# Fitting a helical minibinder to translation initiation factor IF-3

A protein surface that mixes hydrophobic side chains with charges and exposed backbone poses an awkward chemical problem. A binder gains by covering the hydrophobic parts, but pays for every polar group that it takes away from water without supplying a new partner. Our site is such a surface, made of strands, loops and a helix of translation initiation factor IF-3 from the Bacteroidota/Chlorobiota group.

The target sequence: MRRPSLPLQGPRVESQRKHKINDEIGAPELRVVDSTGAPLGILPRREALRIAAERELDLVEIAPQANPPVCKIIDYGKFVYEQQKREKQQKKTQTQTTLKEVRFKAGTDTHDFDFKTRHAHQFLVEGHKVKATVMFKGREILHKELGEVLLQRFIDALADVSKIDQPMKMEGRFLGVLLAPESKKTAKKKSDMPAGDATQAPSTEPAATAAEQSSVKE

The starting design, a helical minibinder of 65 residues: SEEEKFEIMMQLSMETAYDLFERKDYEAMRLAMEELREQAENGPFKEEVERRLDEFTRYVREELQ

Structure prediction before any mutation:
Amino acid sequence: MRRPSLPLQGPRVESQRKHKINDEIGAPELRVVDSTGAPLGILPRREALRIAAERELDLVEIAPQANPPVCKIIDYGKFVYEQQKREKQQKKTQTQTTLKEVRFKAGTDTHDFDFKTRHAHQFLVEGHKVKATVMFKGREILHKELGEVLLQRFIDALADVSKIDQPMKMEGRFLGVLLAPESKKTAKKKSDMPAGDATQAPSTEPAATAAEQSSVKE
Amino acid sequence: SEEEKFEIMMQLSMETAYDLFERKDYEAMRLAMEELREQAENGPFKEEVERRLDEFTRYVREELQ
């Protein structure tokens, strides 16, 4: 069931800037993180502004409710520009649930399988559906069981973040399955780790920006 | 657009939260997360922010065990 994320009242959220920068920051002491993520400690406002200016960067207030408020030194204009470019290229898929496709060949090796499975895991965590297909070339279609084994392994690897929306089905020379995101998993773990350890690694890698191969960069 | 500005702020806040965790400044990390959650409360990105914060929280718990 889909909840509307937009109440009737399209409020003017856009009318307020969420982060104060530079001279807009009024607190007398600030907890400052520099552009590399290193903590500079608690600094007087004047000293934080001086450091940012000396490095030709901006001081951005991240958590005004903290005591002292948390600020980050960063080139805000460059950060905004790069984020706007990324969003513009991704805008076609929107942030809603979309369909992502992952394709395998019947002879996909372990490295390629792991790479694509990790990508699919991230897509499911982000709320997208994933259609995985195996393409058979020539005589390979006589050995569809190899594709079924591959897709079953794929399904099993993603069981903690997905459910089967459409079961495996052969369509022409493609064997496909459709997975939908399921936001709970880890309730029953078979591994000695929290079942989400694979999720943890890929999700942190793309947390800041595009994962390794955001399609928008290319 | 104004939604793009919120997405930029969300991205910066999440990057900062990861930085603070990496530097073991857990109090500042938590406050940055709370601020992002509060700013998203009445906006179109509340569900996405909740999801990202839940993922981050799970990551933090696993790293600290």
């Amino acid at each position: 069931m889909r909840r509307p994320s937009l109440p009737l009242q399209g409020p003017r959220v856009e009318s307020q800037r969420k982060h104060k920068i530079n001279d807009e920051i009024g607190a007398p002491e600030l907890r400052v993180v520099d552009s590399t993520g290193a903590p500079l400690g608690i600094l007087p406002r004047r000293e934080a502004l001086r450091i940012a200016a000396e490095r030709e960067l901006d001081l951005v207030e991240i958590a005004p409710q903290a005591n002292p408020p948390v600020c980050k030194i960063i080139d805000y204009g460059k950060f905004v520009y790069e984020q706007q470019k990324r969003e513009k290229q991704q805008k076609k898929t929107q942030t809603q649930t979309t369909l992502k496709e992952v394709r395998f060949k019947a002879g996909t090796d372990t490295h390629d399988f792991d790479f694509k499975t990790r990508h699919a895991h991230q897509f499911l965590v982000e709320g997208h559906k994933v259609k995985a297909t195996v393409m058979f070339k020539g005589r390979e279609i006589l050995h569809k069981e190899l594709g079924e084994v591959l897709l079953q392994r794929f399904i099993d690897a993603l069981a903690d973040v997905s459910k089967i929306d459409q079961p495996m089905k052969m369509e022409g020379r493609f064997l496909g399955v459709l997975l939908a995101p399921e936001s709970k998993k880890t309730a029953k773990k078979k591994s000695d780790m929290p079942a989400g350890d694979a999720t943890q690694a890929p999700s942190t890698e793309p947390a800041a920006t595009a994962a390794e191969q955001s399609s928008v960069k290319e | 657009s104004e939604e793009e500005k919120f997405e930029i702020m969300m991205q910066l806040s999440m990057e900062t939260a990861y930085d603070l965790f990496e530097r073991k400044d857990y109090e500042a990390m938590r406050l940055a997360m709370e601020e992002l959650r509060e700013q998203a409360e009445n906006g179109p990105f509340k569900e996405e922010v909740e999801r990202r914060l839940d993922e981050f929280t799970r990551y933090v718990r696993e790293e600290l065990q």

All structures and effects on binding here are a prediction model's plausible estimates, and none has been measured. Each mutant is made from the running best, initially the starting design, and is compared with it.

## Along the binder's helices

Computed for E15L with A28E: weaker binding to the target. The first replacement removes a negative charge from binder helix 1, and the second adds one to helix 2. Neither the start nor this mutant can be placed reliably on the target, so contacts cannot explain the difference. Both replacements are dropped.

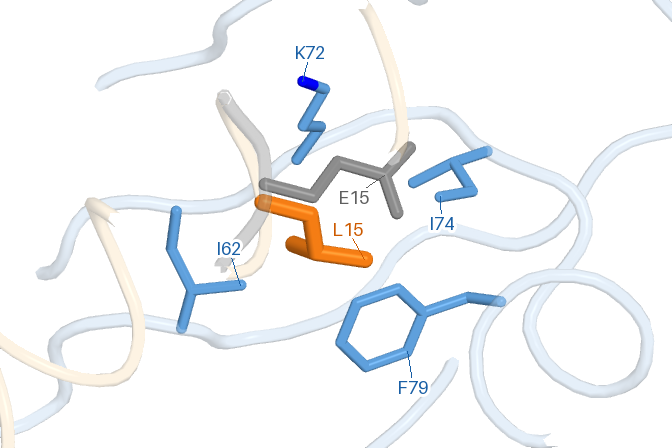
E15L, with the old side chain in gray, the new one in orange, and target I62, K72, I74 and F79 in blue. Each close-up shows one of several predicted models, with close polar atoms joined by dashes; some don't hold up in repeat predictions, and the text doesn't count them.

In a word, the prediction for Q11I with E47W is neutral. Both replacements exchange a polar side chain for a hydrophobic one, in helix 1 and helix 3 respectively, yet the binder's position remains uncertain. Added hydrophobic surface is apparently not enough, and the start remains the running best.

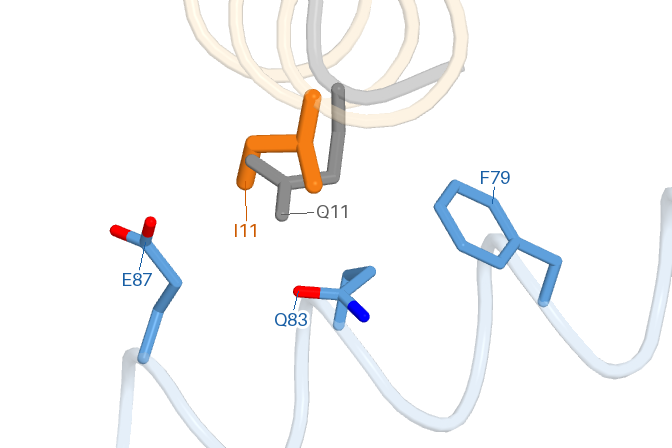
Q11I, shown with target F79, Q83 and E87.

As for D19E with Q39R, the binder ends up binding better in the model, and now takes a well-defined position. Binder E19 forms a salt bridge with target K72 and rests against target T36. Binder R39 lies along target Q16 and hydrogen bonds to the backbone of target S15 and K18.

Glutamate reaches one methylene farther than aspartate, and arginine offers several donors to backbone carbonyls, so either could help anchor the binder. Both are carried forward.

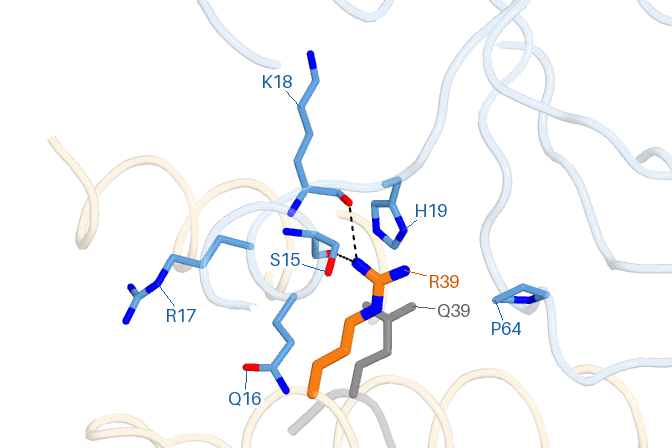
Q39R, shown with target S15 through H19 and P64.

When E15W and E38I are applied, binding is expected to weaken. Binder E15 lies against target F79, and tryptophan keeps that contact while adding target I74. Binder I38 just grazes target Q65, whereas E38 has no steady partner.

However, the binder shifts: its Q11 leaves target F79 and Q83, and its R39 loses the hydrogen bond to target K18. The bulky indole may gain its contact at its neighbors' expense. Neither replacement is kept.

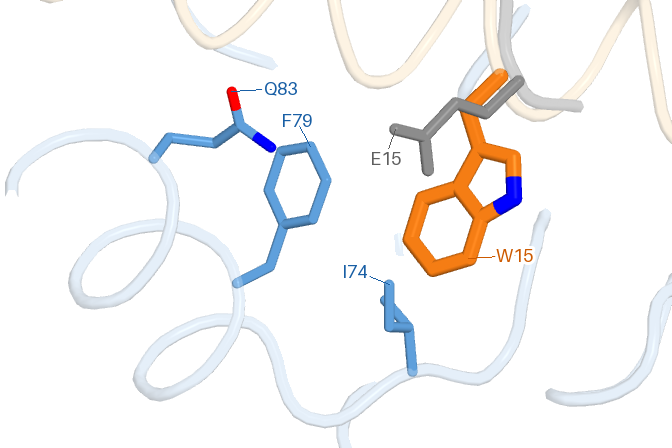
E15W, shown with target I74, F79 and Q83.

## The target's loops and the hydrophobic patch beside them

The mutant carrying R23H and E35S is predicted to bind more avidly than the running best. Binder H23 stays against target G37 and A38, though it lacks the arginine's hydrogen bond to target T36. At binder position 35, glutamate leans on target P64, whereas serine sits against target A63 and hydrogen bonds to the backbone of target I62.

A short side chain plausibly lets helix 2 settle closer, although the histidine may also contribute. Both join the running best.

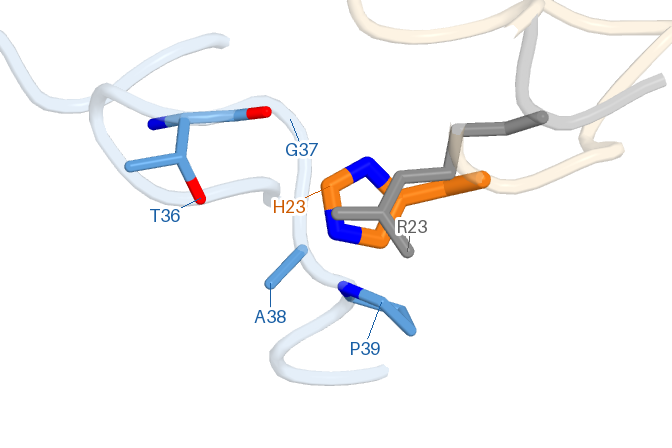
R23H, shown with target T36, G37, A38 and P39.

With L12V and S13Y, predicted affinity sinks far below that of the running best. Binder L12 normally nestles among target H19, I62, Y76 and F79, while binder S13 hydrogen bonds to target H19. The mutant has no dependable placement. Valine may be too short to fill the leucine's space, tyrosine may be too large for the serine's, or both. The pair is discarded.

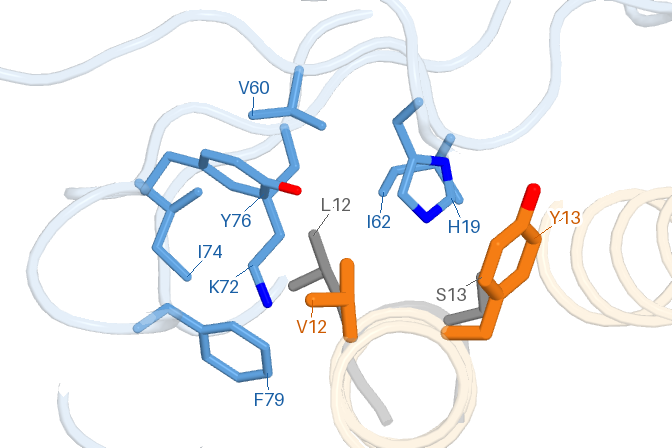
L12V and S13Y, with target residues including H19, I62, Y76 and F79.

## The target's helix and its surroundings

Computed for Q11Y with R52T: weaker binding. Tyrosine at binder position 11 meets the same target residues as glutamine, F79 and Q83, while binder E15 loses its contact with that phenylalanine. In helix 3, R52T removes only a glancing touch with target T199. The larger ring perhaps displaces a neighbor without finding a new partner. The running best stands.

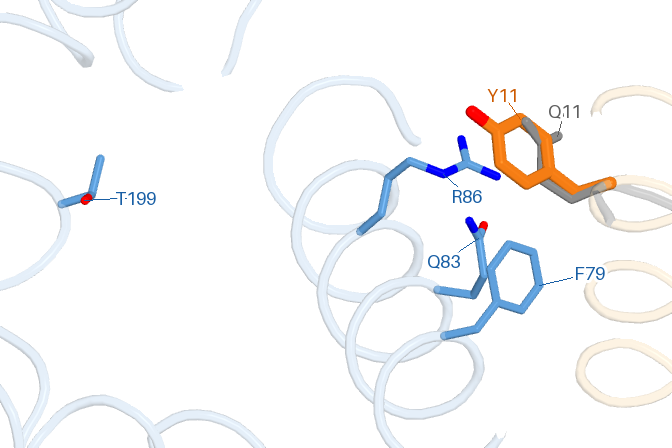
Q11Y, shown with target F79, Q83, R86 and T199.

Summed up in a word, the modelled result of E7R with R39Q is better. Binder E7 sits near target E87, an encounter between like charges. Arginine makes only slight contact there, so any benefit probably comes from relieving repulsion.

Binder R39, by now resting on target H19, reverts to glutamine. This residue hydrogen bonds through its own backbone to target R17, bonds to the backbone of target I62, and meets target P64. The binder shifts, bringing its L20 onto target V33 and breaking the bond between its S35 and target I62. Both replacements are kept, so arginine at position 39 appears dispensable in this setting.

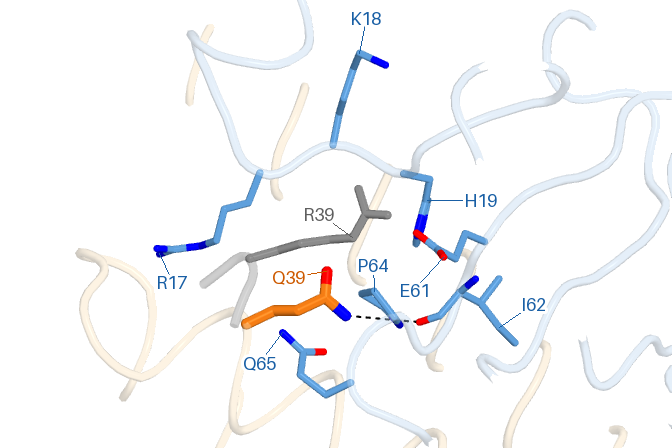
R39Q, with target residues including R17, H19, I62 and P64.

As for L12Y with G43Y, the binder is predicted to end up binding far worse. Its L12 sits against target I62, Y76 and F79, while its loop residue G43 has no lasting target contact. After the replacements, no reliable complex emerges. Tyrosine could overfill the hydrophobic patch, but losing a flexible glycine could also strain the binder's own turn. Neither is retained.

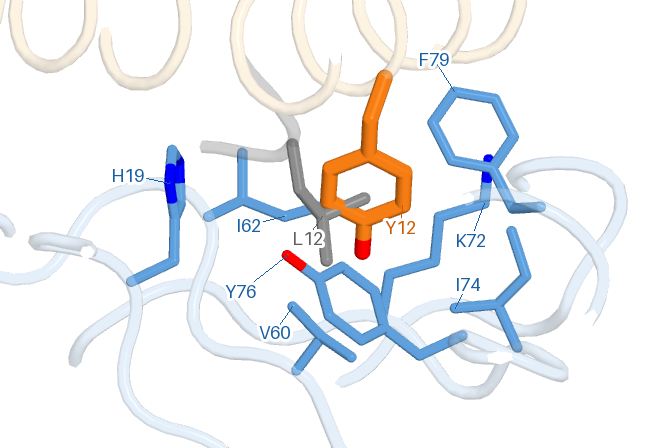
L12Y, with target residues including I62, Y76 and F79.

When Q11H and E19Q are applied, modelled binding persists about unchanged. The binder shifts, and its H11 keeps target Q83 but loses target F79. Binder Q19 exchanges the salt bridge to target K72 for a hydrogen bond. It also stays on target T36, reaches target G37 and bonds to the backbone of target S35. These additions may offset the lost charge pairing, but the running best keeps Q11 and E19.

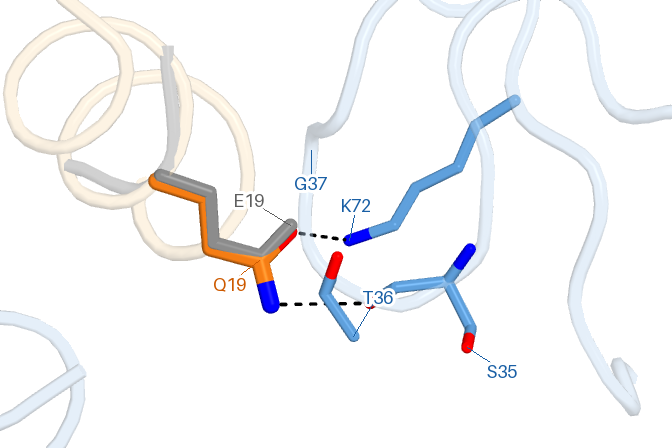
E19Q, shown with target S35, T36, G37 and K72.

The mutant with L12H and A40T is expected to bind far less avidly than the running best. Beforehand, binder L12 covers target I62, Y76 and F79, and binder A40 only brushes target R17. Afterward, the binder's placement is uncertain. A polar imidazole is probably a poor match for this hydrophobic patch, though the branched threonine might also disturb helix 2. Both are dropped.

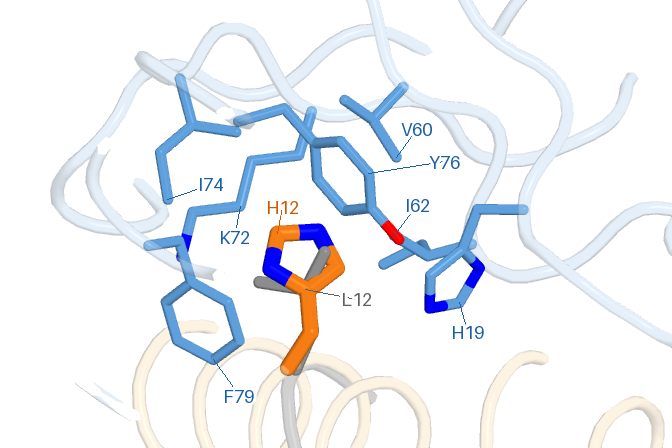
L12H, with target residues including H19, I62, Y76 and F79.

## The polar rim

With E38Q and N42E, predicted affinity stays level with that of the running best. Although the binder shifts, its residue 38 lies against target Q65 as either acid or amide, and its loop residue 42 has no steady partner in either form. Charge seems to matter little at these positions, and neither replacement is adopted.

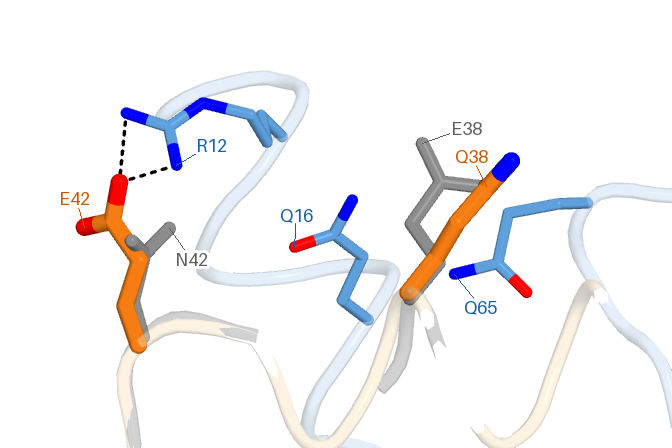
E38Q and N42E, shown with target R12, Q16 and Q65.

Computed for E2T with S35E: much weaker binding. Binder residue 2 merely trades a faint contact with target S15 for one with target E14. Binder S35 sits against target A63 and now hydrogen bonds to target Q65. Glutamate gives up both for a contact with target P64, and binder E38 also loses its hold on target Q65.

Position 35 is the likelier cause, in agreement with the earlier gain that included E35S, though neither mutant isolates it. The running best is unchanged.

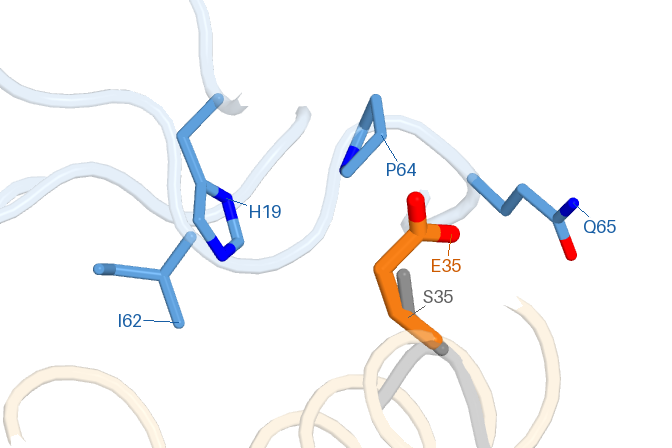
S35E, shown with target H19, I62, P64 and Q65.

One word covers the prediction for E4D: neutral. Binder E4 touches and hydrogen bonds to target Q84. The shorter aspartate loses that interaction and lies near the like charge of target E87. These contacts would suggest a penalty, so they do not explain the result, although an exposed hydrogen bond is often worth little when water can replace it. The binder keeps E4.

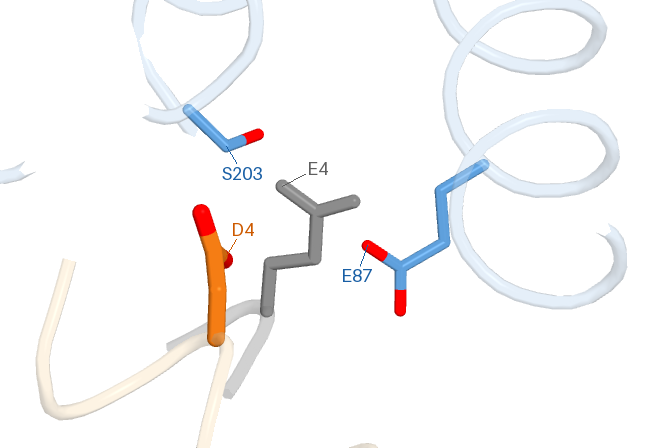
E4D, shown with target E87 and S203.

## The face of the target's strands

As for A32V, the binder ends up binding better in the prediction. Its alanine scarcely reaches target A63, whereas valine presses against target I62 and V70. The two extra methyl groups presumably fill a gap over these hydrophobic strand residues. Because this replacement is made alone, the gain can be assigned to it, and V32 is carried forward.

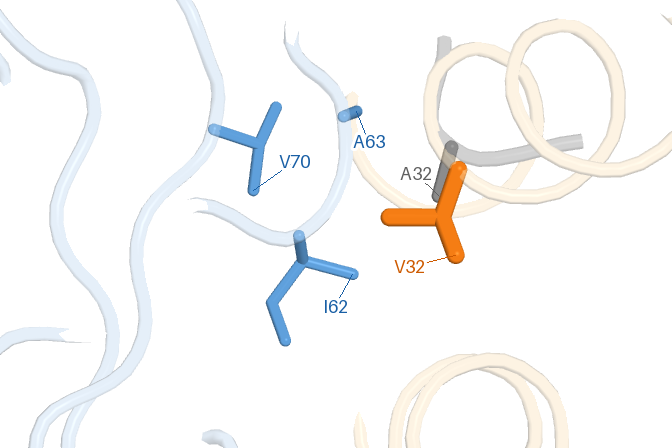
A32V, shown with target I62, A63 and V70.

When E19Q and E38Q are applied, binding is expected to remain about the same. Binder Q19 again replaces the salt bridge with hydrogen bonds to target K72 and the backbone of target S35, while lying against target T36 and G37. Binder Q38 keeps the contact with target Q65. Amides seem to serve as well as acids here, and the running best retains both glutamates.

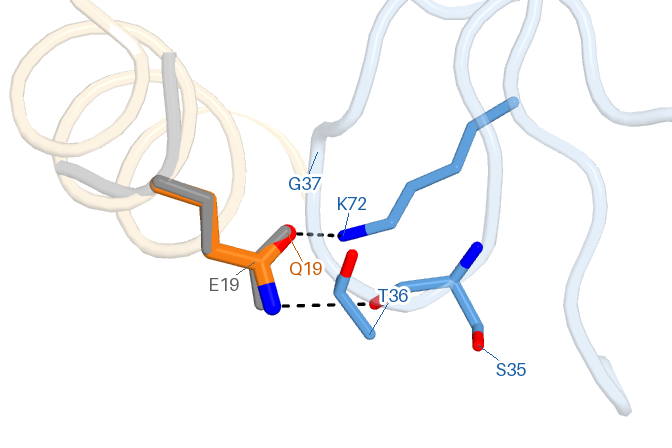
E19Q, shown with target S35, T36, G37 and K72.

## The whole interface

The overall best design carries E7R, D19E, R23H, A32V and E35S: SEEEKFRIMMQLSMETAYELFEHKDYEAMRLVMESLREQAENGPFKEEVERRLDEFTRYVREELQ

It is predicted to bind far better than the start, and its interface is modelled with confidence.

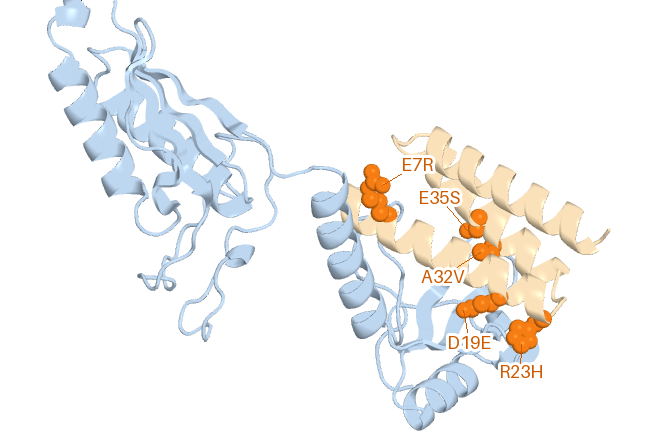
The final complex, with the target in pale blue, the binder in pale orange, and side chains that differ from the start as orange spheres.

The predictions favor a hydrophobic center built from moderately sized aliphatic side chains. On helix 1, binder L12 sits among target H19, I62, Y76 and F79, and binder I8 covers target F79 and V80. On helix 2, binder L31 meets target A66 and V70, and binder V32 meets target I62 and V70. The case for V32 is the most direct. Every mutant that replaces L12 fares far worse, although each carries a second replacement.

Around this center, the predictions favor polar residues of suitable reach: glutamate or glutamine at binder position 19 for target K72, and a small serine at position 35 beside target A63 and Q65. Binder H23 lies along the target loop from T36 to A38, binder E27 pairs with target R31, and binder R7 avoids a like charge near target E87. Binder positions 4 and 38 tolerate conservative replacements.

The predictions argue against a shorter, aromatic or polar residue at binder position 12 and against glutamate at position 35. They also disfavor the mutants with tyrosine at position 11 or tryptophan at position 15, where a large ring reaches target F79 but neighboring contacts are lost.